Nanobody variants against a bacterial Ogr/Delta-type zinc finger protein

The target was a bacterial zinc finger Ogr/Delta-type domain-containing protein, possibly a single domain of it: MDQKPTCPHCGTEMKKWRTPEYSTWTSNFQWVCFNDECPYYVRGWDWIWKEQGVKASYRHRLDPATGTTGPLPAWDKDAHKDQIIEE

The starting binder was this nanobody, numbered sequentially along its chain: ELQLVESGGGLVQAGGSLTVSCAASGDISSFNVLGWSRQAPGKERELVAEIFIFEPPSYADTVKGRFTISRDNAKNTLYLQMNSLKPEDTAMYYCSAQRFLRFGATAHWGQGTQVTVSG

The predicted pose of the binder on its target:
Amino acid sequence: MDQKPTCPHCGTEMKKWRTPEYSTWTSNFQWVCFNDECPYYVRGWDWIWKEQGVKASYRHRLDPATGTTGPLPAWDKDAHKDQIIEE
Amino acid sequence: ELQLVESGGGLVQAGGSLTVSCAASGDISSFNVLGWSRQAPGKERELVAEIFIFEPPSYADTVKGRFTISRDNAKNTLYLQMNSLKPEDTAMYYCSAQRFLRFGATAHWGQGTQVTVSG
Repeated sequence: MDQKPTCPHCGTEMKKWRTPEYSTWTSNFQWVCFNDECPYYVRGWDWIWKEQGVKASYRHRLDPATGTTGPLPAWDKDAHKDQIIEE
Repeated sequence: ELQLVESGGGLVQAGGSLTVSCAASGDISSFNVLGWSRQAPGKERELVAEIFIFEPPSYADTVKGRFTISRDNAKNTLYLQMNSLKPEDTAMYYCSAQRFLRFGATAHWGQGTQVTVSG
């Protein structure tokens, strides 16, 4: 039985996010943590503001094809949610 | 418009090392994700390594421990150090830059540099 991977920062199940056609990622989707209370997401707002002067944060992302992980930049809590694949 | 040019590819024996470079024509500091991908003949392009503004680099499972991505912002250059090379690392290697903030997704690719691992 396939299980959704969980976010290493908060333990919440991640969701499939449709990879934009012109992105550098080749998988059809990425696993993304969309928990608005995830510590990774929550702390990112102050950090990016302090470091770059921009109102943005990031969410944890996992590429299922390569195993790479990293940030998905998010300009508000609803960014990218229109590309969630619900199954 | 940002242009990316790879260099440093070549022929190397299995077990050897090679560094490929990616020179950017403009400021790369505004891009959220810089990376290296590769494509072998008859296969789909695959991500090899990514480097971020505020996190450690991430690597594909197939190259972890052997490859190192790095950047030199003063020179607008991205690097991939490849050690312990295997014949299955043979591919065209492309650098990329990608941005996802307020401007939508944009991605830029180089034309590639060939790495061939023999033996």

Every structure and binding outcome here came from computation, with nothing measured.

The first mutant changed the binder's F to Y at position 52 and F to H at position 100. F52, in CDR2, had rested on target G70 and P71, and F100, in CDR3, on target W17, W25, L72, P73 and H80. The pair was predicted to be harmful and was dropped. No reliable bound structure emerged. Both mutations added polarity, which may have suited these largely nonpolar patches poorly.

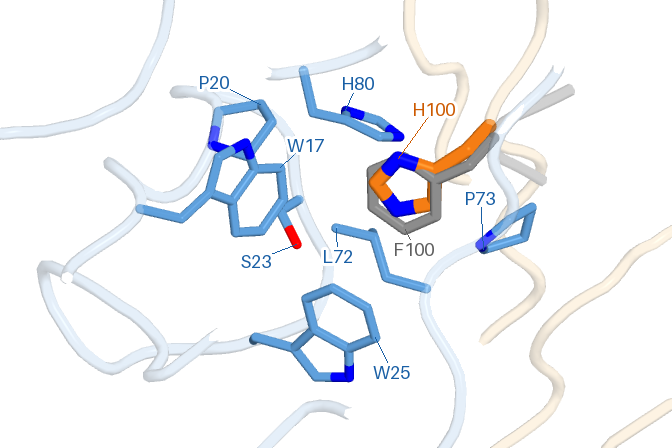
F to H at position 100, with the old side chain gray, the new one orange, and target residues including W17, W25 and P73 blue. Dashes in these pictures mark polar contacts in a single prediction; only those that persist from model to model count as bonds in the text.

Next came R to K at position 102, where the CDR3 arginine had leaned on target W75. This was predicted to be harmless, but offered no gain and was not kept. Lysine touched W75 too, probably because either side chain can lay its hydrocarbon stem along the ring.

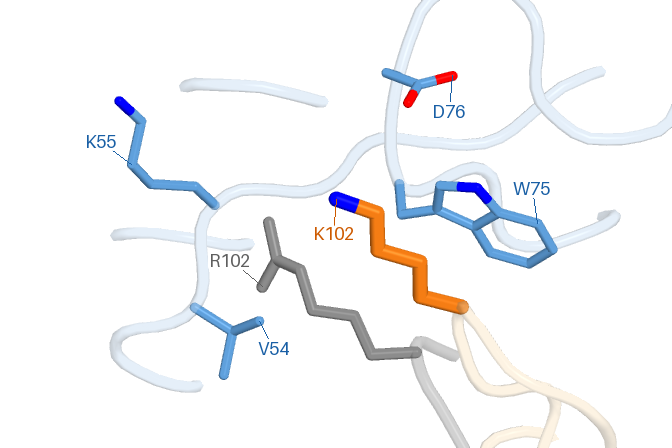
R to K at position 102, near target W75 and D76.

The third mutant combined E to L at position 55 with R to I at position 102. E55, in CDR2, had hydrogen-bonded to target Y40 and touched Y40 and P71, while R102 had met target W75. The modelled interaction got weaker, and the binder could not be placed with confidence. Leucine cannot supply that hydrogen bond, though either mutation could have been responsible.

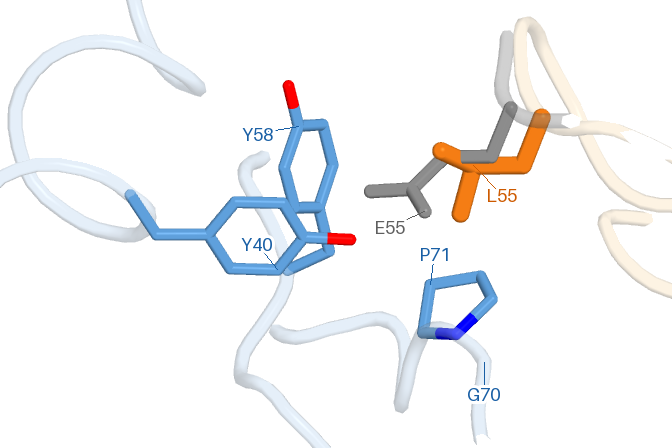
E to L at position 55, near target Y40 and P71.

Again from the start, we had E to R at position 55 and S to Y at position 58. E55 had bonded to target Y40, and S58 had touched target T69 and hydrogen-bonded to its backbone. This mutant was predicted to bind more weakly. Its contacts were uncertain, but reversing a charge and replacing a small hydrogen-bonding residue with a ring might each have disturbed CDR2.

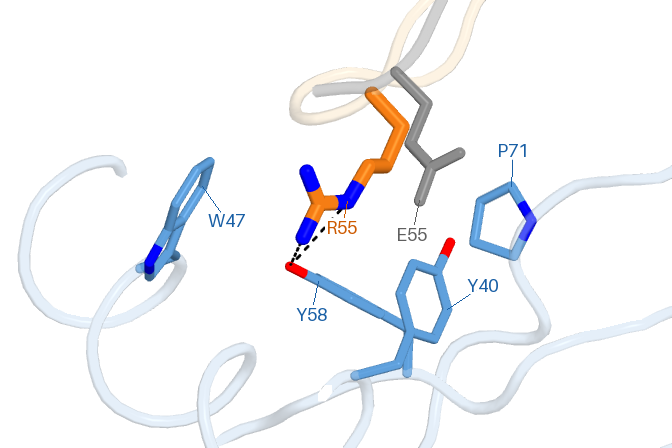
E to R at position 55, with target Y40, W47 and Y58.

Another pairing was E to F at position 55 and R to L at position 102, replacing residues that met target Y40 and P71, and target W75, respectively. It was expected to reduce affinity, and gave no trustworthy complex. Apparently, aromatic neighbours on the target were not enough to make these hydrophobic replacements fit.

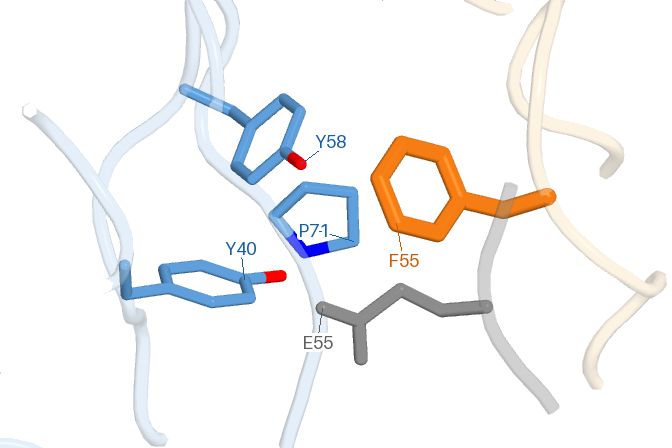
E to F at position 55, beside target Y40, Y58 and P71.

Then came F to Y at position 54 with Q to N at position 98. F54 had sat against target W47, Y58 and P71. Q98, in CDR3, had touched target S23 and T24, hydrogen-bonding to both the backbone and side chain of T24. The modelled interaction weakened, leaving no dependable structure. Asparagine may have been too short, or the tyrosine hydroxyl awkward among the target's rings.

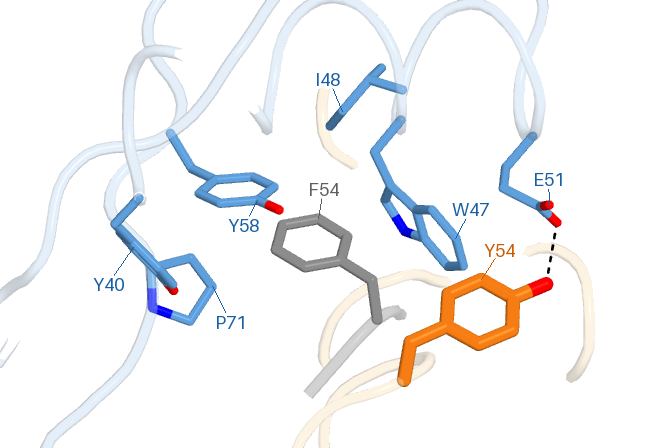
F to Y at position 54, with target W47, Y58 and P71.

The seventh mutant carried E to I at position 55 and Q to Y at position 98, replacing the hydrogen-bond partners of target Y40 and T24. It was predicted to bind far more weakly. No convincing placement was found, so I can only suggest that lost polar contacts or a bulky ring near T24 contributed.

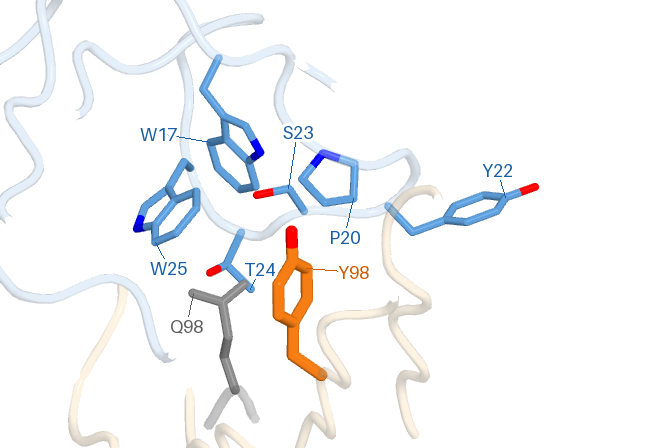
Q to Y at position 98, near target S23, T24 and W25.

Within CDR2, F to L at position 52 was paired with F to Y at position 54. Both rings had touched target P71, with F52 also on G70 and F54 on W47 and Y58. The combination was predicted to be very harmful, and its bound arrangement was unresolved. Perhaps leucine lacked the flat face that suits a glycine-proline surface, though the tyrosine could also have mattered.

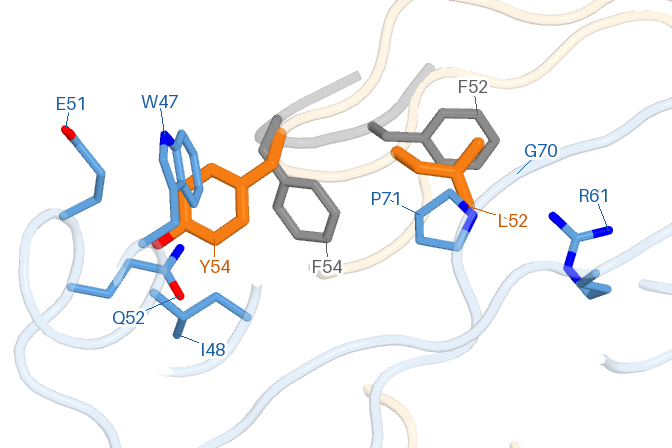
F to L at position 52 and F to Y at position 54, laid onto the earlier design's pose near target W47, G70 and P71.

A single mutation followed, F to W at position 54, the ring beside target W47, Y58 and P71. Predicted affinity stayed about level, and phenylalanine was retained. The binder shifted, putting W54 on target I48 and P71 and binder F103 on P73, while binder N32, E50 and S96 lost packing on P73, W25 and T24, respectively. The gains and losses seemed to cancel.

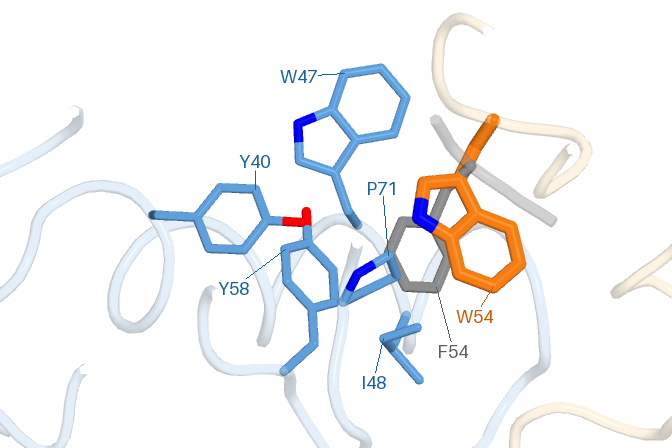
F to W at position 54, with target W47, I48 and P71.

In CDR1, we had V to L at position 33, where valine had only grazed target W25. This was expected to reduce affinity. There was no reliable complex to inspect, but leucine branches farther from the backbone than valine, and that shape may have fitted badly.

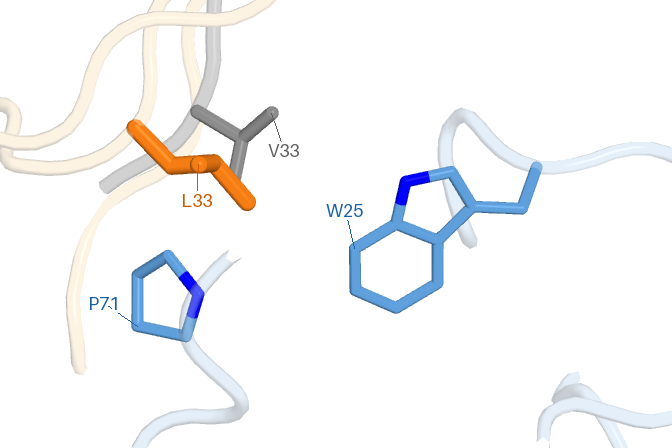
V to L at position 33, near target W25 and P71.

The next mutation was E to G at position 55, removing the side chain that met target Y40 and P71. It was predicted to be harmless, and the start remained the best design so far. Glycine made no consistent contact. Binder A105 picked up target P20, while binder R45 and S58 lost hydrogen bonds to T26 and T69, and binder L47 left T68. The Y40 bond thus looked dispensable, so the earlier losses may have reflected larger replacements or their partner mutations.

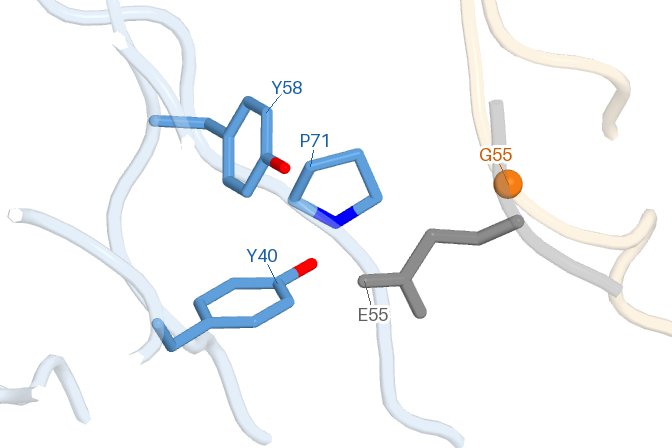
E to G at position 55, with target Y40, Y58 and P71.

The twelfth mutant joined Q to M at position 98 with L to S at position 101. Q98 had touched target S23 and bonded to T24, and L101 had brushed target W75. The modelled interaction got stronger, making this the best design so far. M98 lay along S23, T24 and W25, while S101 stayed marginal. Binder R45 lost its T26 bond, and binder E50 and F54 lost packing on W25 and P71. Methionine's flexible reach to W25 may have helped, but neither mutation was tested alone.

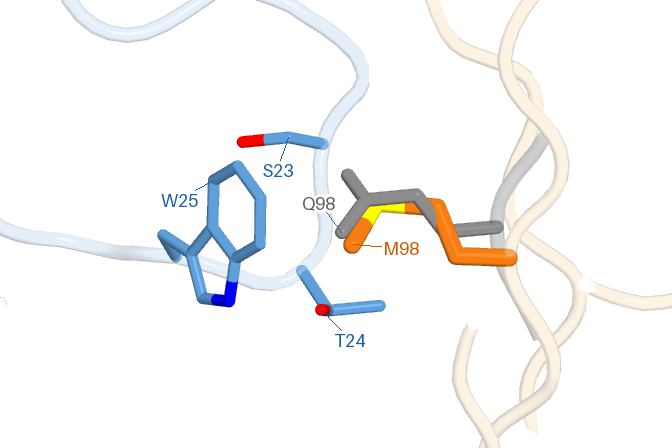
Q to M at position 98, beside target S23, T24 and W25.

On that background came M to L at position 98, changing the residue lying along target S23, T24 and W25. This was expected to reduce affinity sharply, and no credible complex remained. Hydrophobicity alone was evidently insufficient; the site probably preferred a longer, slimmer side chain.

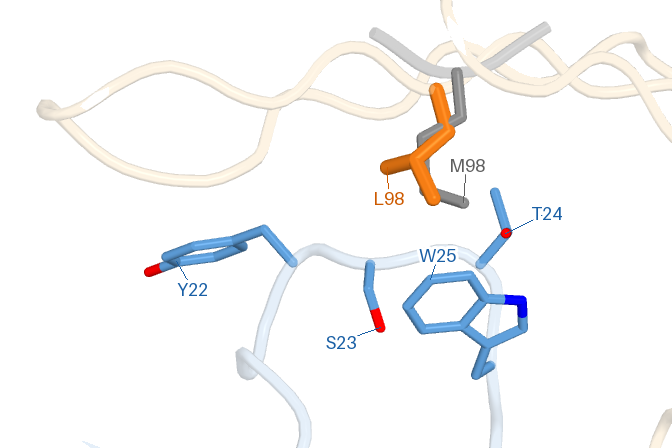
M to L at position 98, beside target S23, T24 and W25.

With methionine retained, F to V at position 52 was combined with A to R at position 105. F52 had covered target G70 and P71, and A105, in CDR3, had touched target S23. The modelled interaction got much weaker, with the binder's placement uncertain. Losing the ring, crowding S23 with a long charged side chain, or both could explain it.

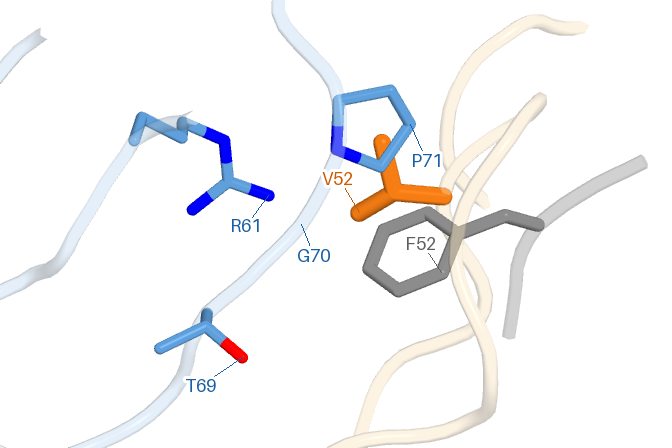
F to V at position 52, laid onto the earlier design's pose near target G70 and P71.

Next was V to I at position 33, where valine now had no consistent target contact. The mutant was predicted to bind more tightly and was carried forward. I33 reached target W25. Isoleucine adds a carbon while keeping valine's branch next to the backbone, which may explain why it helped where leucine, on the starting background, had not.

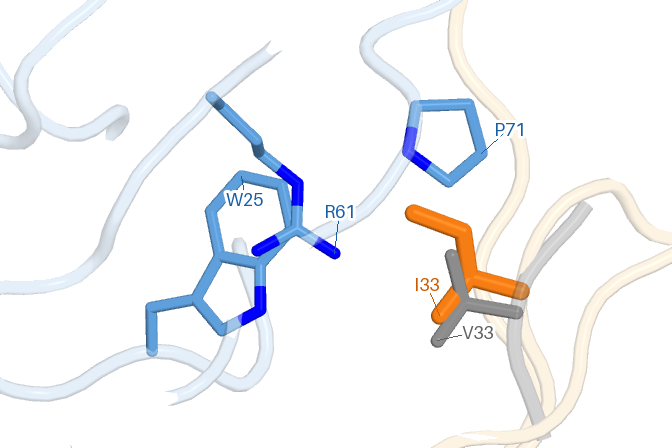
V to I at position 33, with target W25, R61 and P71.

To this were added N to D at position 32 and A to V at position 105, whose old residues had touched target P73 and S23, respectively. The pair was predicted to be helpful, giving a new best design so far. D32 stayed on P73 and V105 spread across target P20, Y22 and S23, although binder F100 lost H80. Valine plausibly filled spare room, but the new charge at 32 may also have contributed.

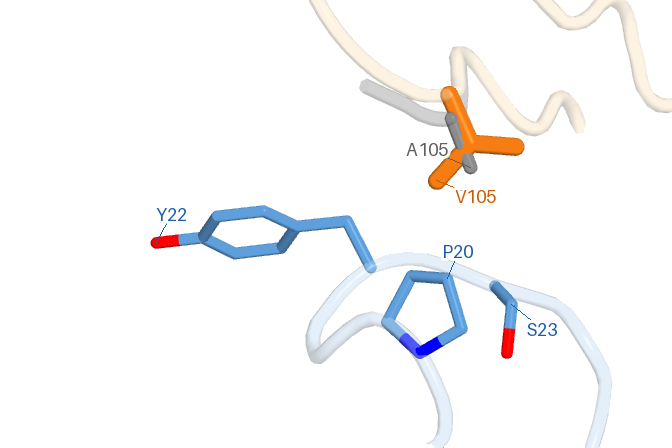
A to V at position 105, beside target P20, Y22 and S23.

Then we had D to G at position 32 and S to V at position 96. D32 had rested on target P73, and S96 on target T24. Predicted binding became far weaker, so neither was kept. G32 scarcely reached P73, while V96 still met T24. Binder F100 gained target W75, and binder F54 lost Q52. Glycine may have loosened CDR1, or valine may have suited the polar threonine less well.

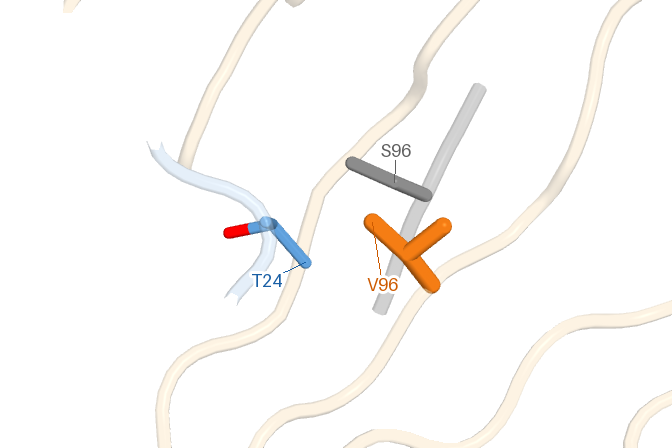
S to V at position 96, next to target T24.

Another mutant paired M to Q at position 98 with F to W at position 100. M98 had contacted target S23, T24 and W25, and F100 target W25, L72 and P73. Expected affinity hardly moved, and the pair was not adopted. Q98 restored the T24 hydrogen bonds, and W100 added target W17, P20 and H80. Binder R45 regained its T26 bond, while binder V105 lost P20. The larger ring may have offset the loss of methionine, or simply competed with valine for surface.

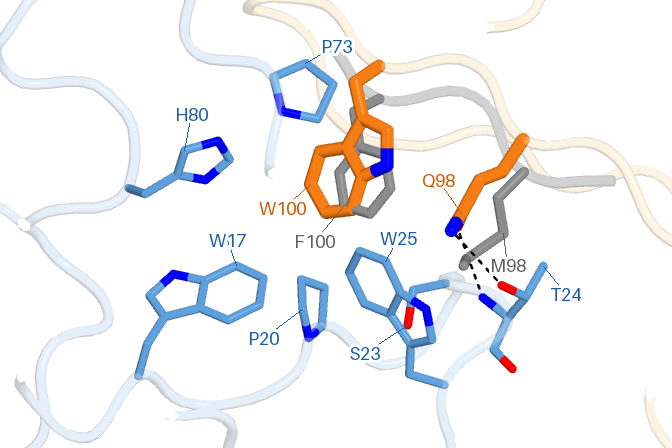
M to Q at position 98 and F to W at position 100, with target W17, P20, T24 and W25.

S to G at position 96 was then combined with S to A at position 101. S96 had sat against target T24, and S101 had skimmed target W75. This was predicted to be harmful and was set aside. G96 nearly lost T24 and A101 stayed peripheral, although binder F100 gained target H80 and binder A107 gained S23. Reduced packing or extra flexibility at 96 seemed the likelier cause.

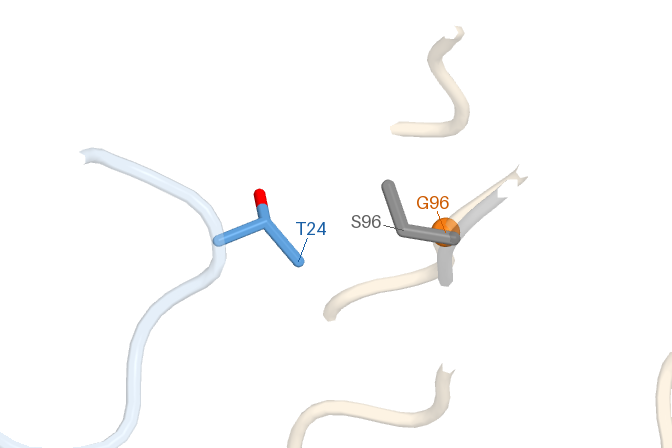
S to G at position 96, next to target T24.

The best design overall was the sixteenth mutant, predicted to bind far more tightly than the start, with a confidently modelled interface. It carried D32, I33, M98, S101 and V105: ELQLVESGGGLVQAGGSLTVSCAASGDISSFDILGWSRQAPGKERELVAEIFIFEPPSYADTVKGRFTISRDNAKNTLYLQMNSLKPEDTAMYYCSAMRFSRFGVTAHWGQGTQVTVSG

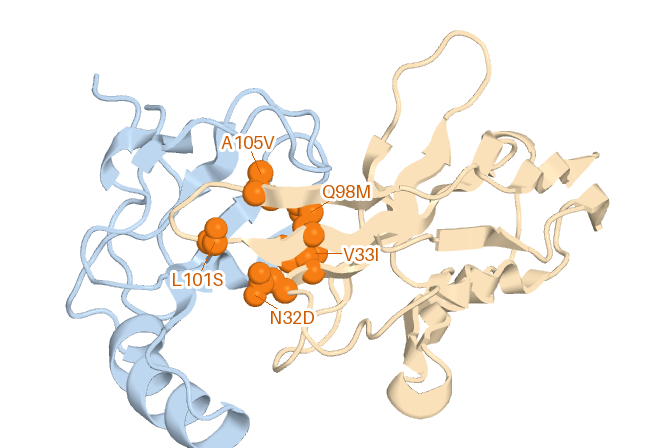
The final complex, with the target pale blue, the binder pale orange, and side chains that differ from the start as orange spheres.

So what did this target want? The predictions favored closely fitted nonpolar side chains around target P20 to W25: isoleucine at binder position 33, flexible methionine at 98, a hydrophobic aromatic at 100 and valine at 105, with serine at 96 beside T24. Of the gains, only isoleucine's was isolated. They also favored binder F52 over target G70 and P71, phenylalanine or tryptophan at 54, aspartate at 32 against P73, and a long basic residue at 102 against W75. Polar contacts completed the final model, including salt bridges from binder E50 and R102 to target R61 and D76, and a hydrogen bond from binder S58 to T69.

The predictions argued most directly against leucine at 33 or 98. From paired mutations, and so less certainly, they discouraged losing the ring at 52, tyrosine at 54, bulky replacements at 55, and glycine at 32 or 96. Side-chain shape appeared to matter more than hydrophobicity alone.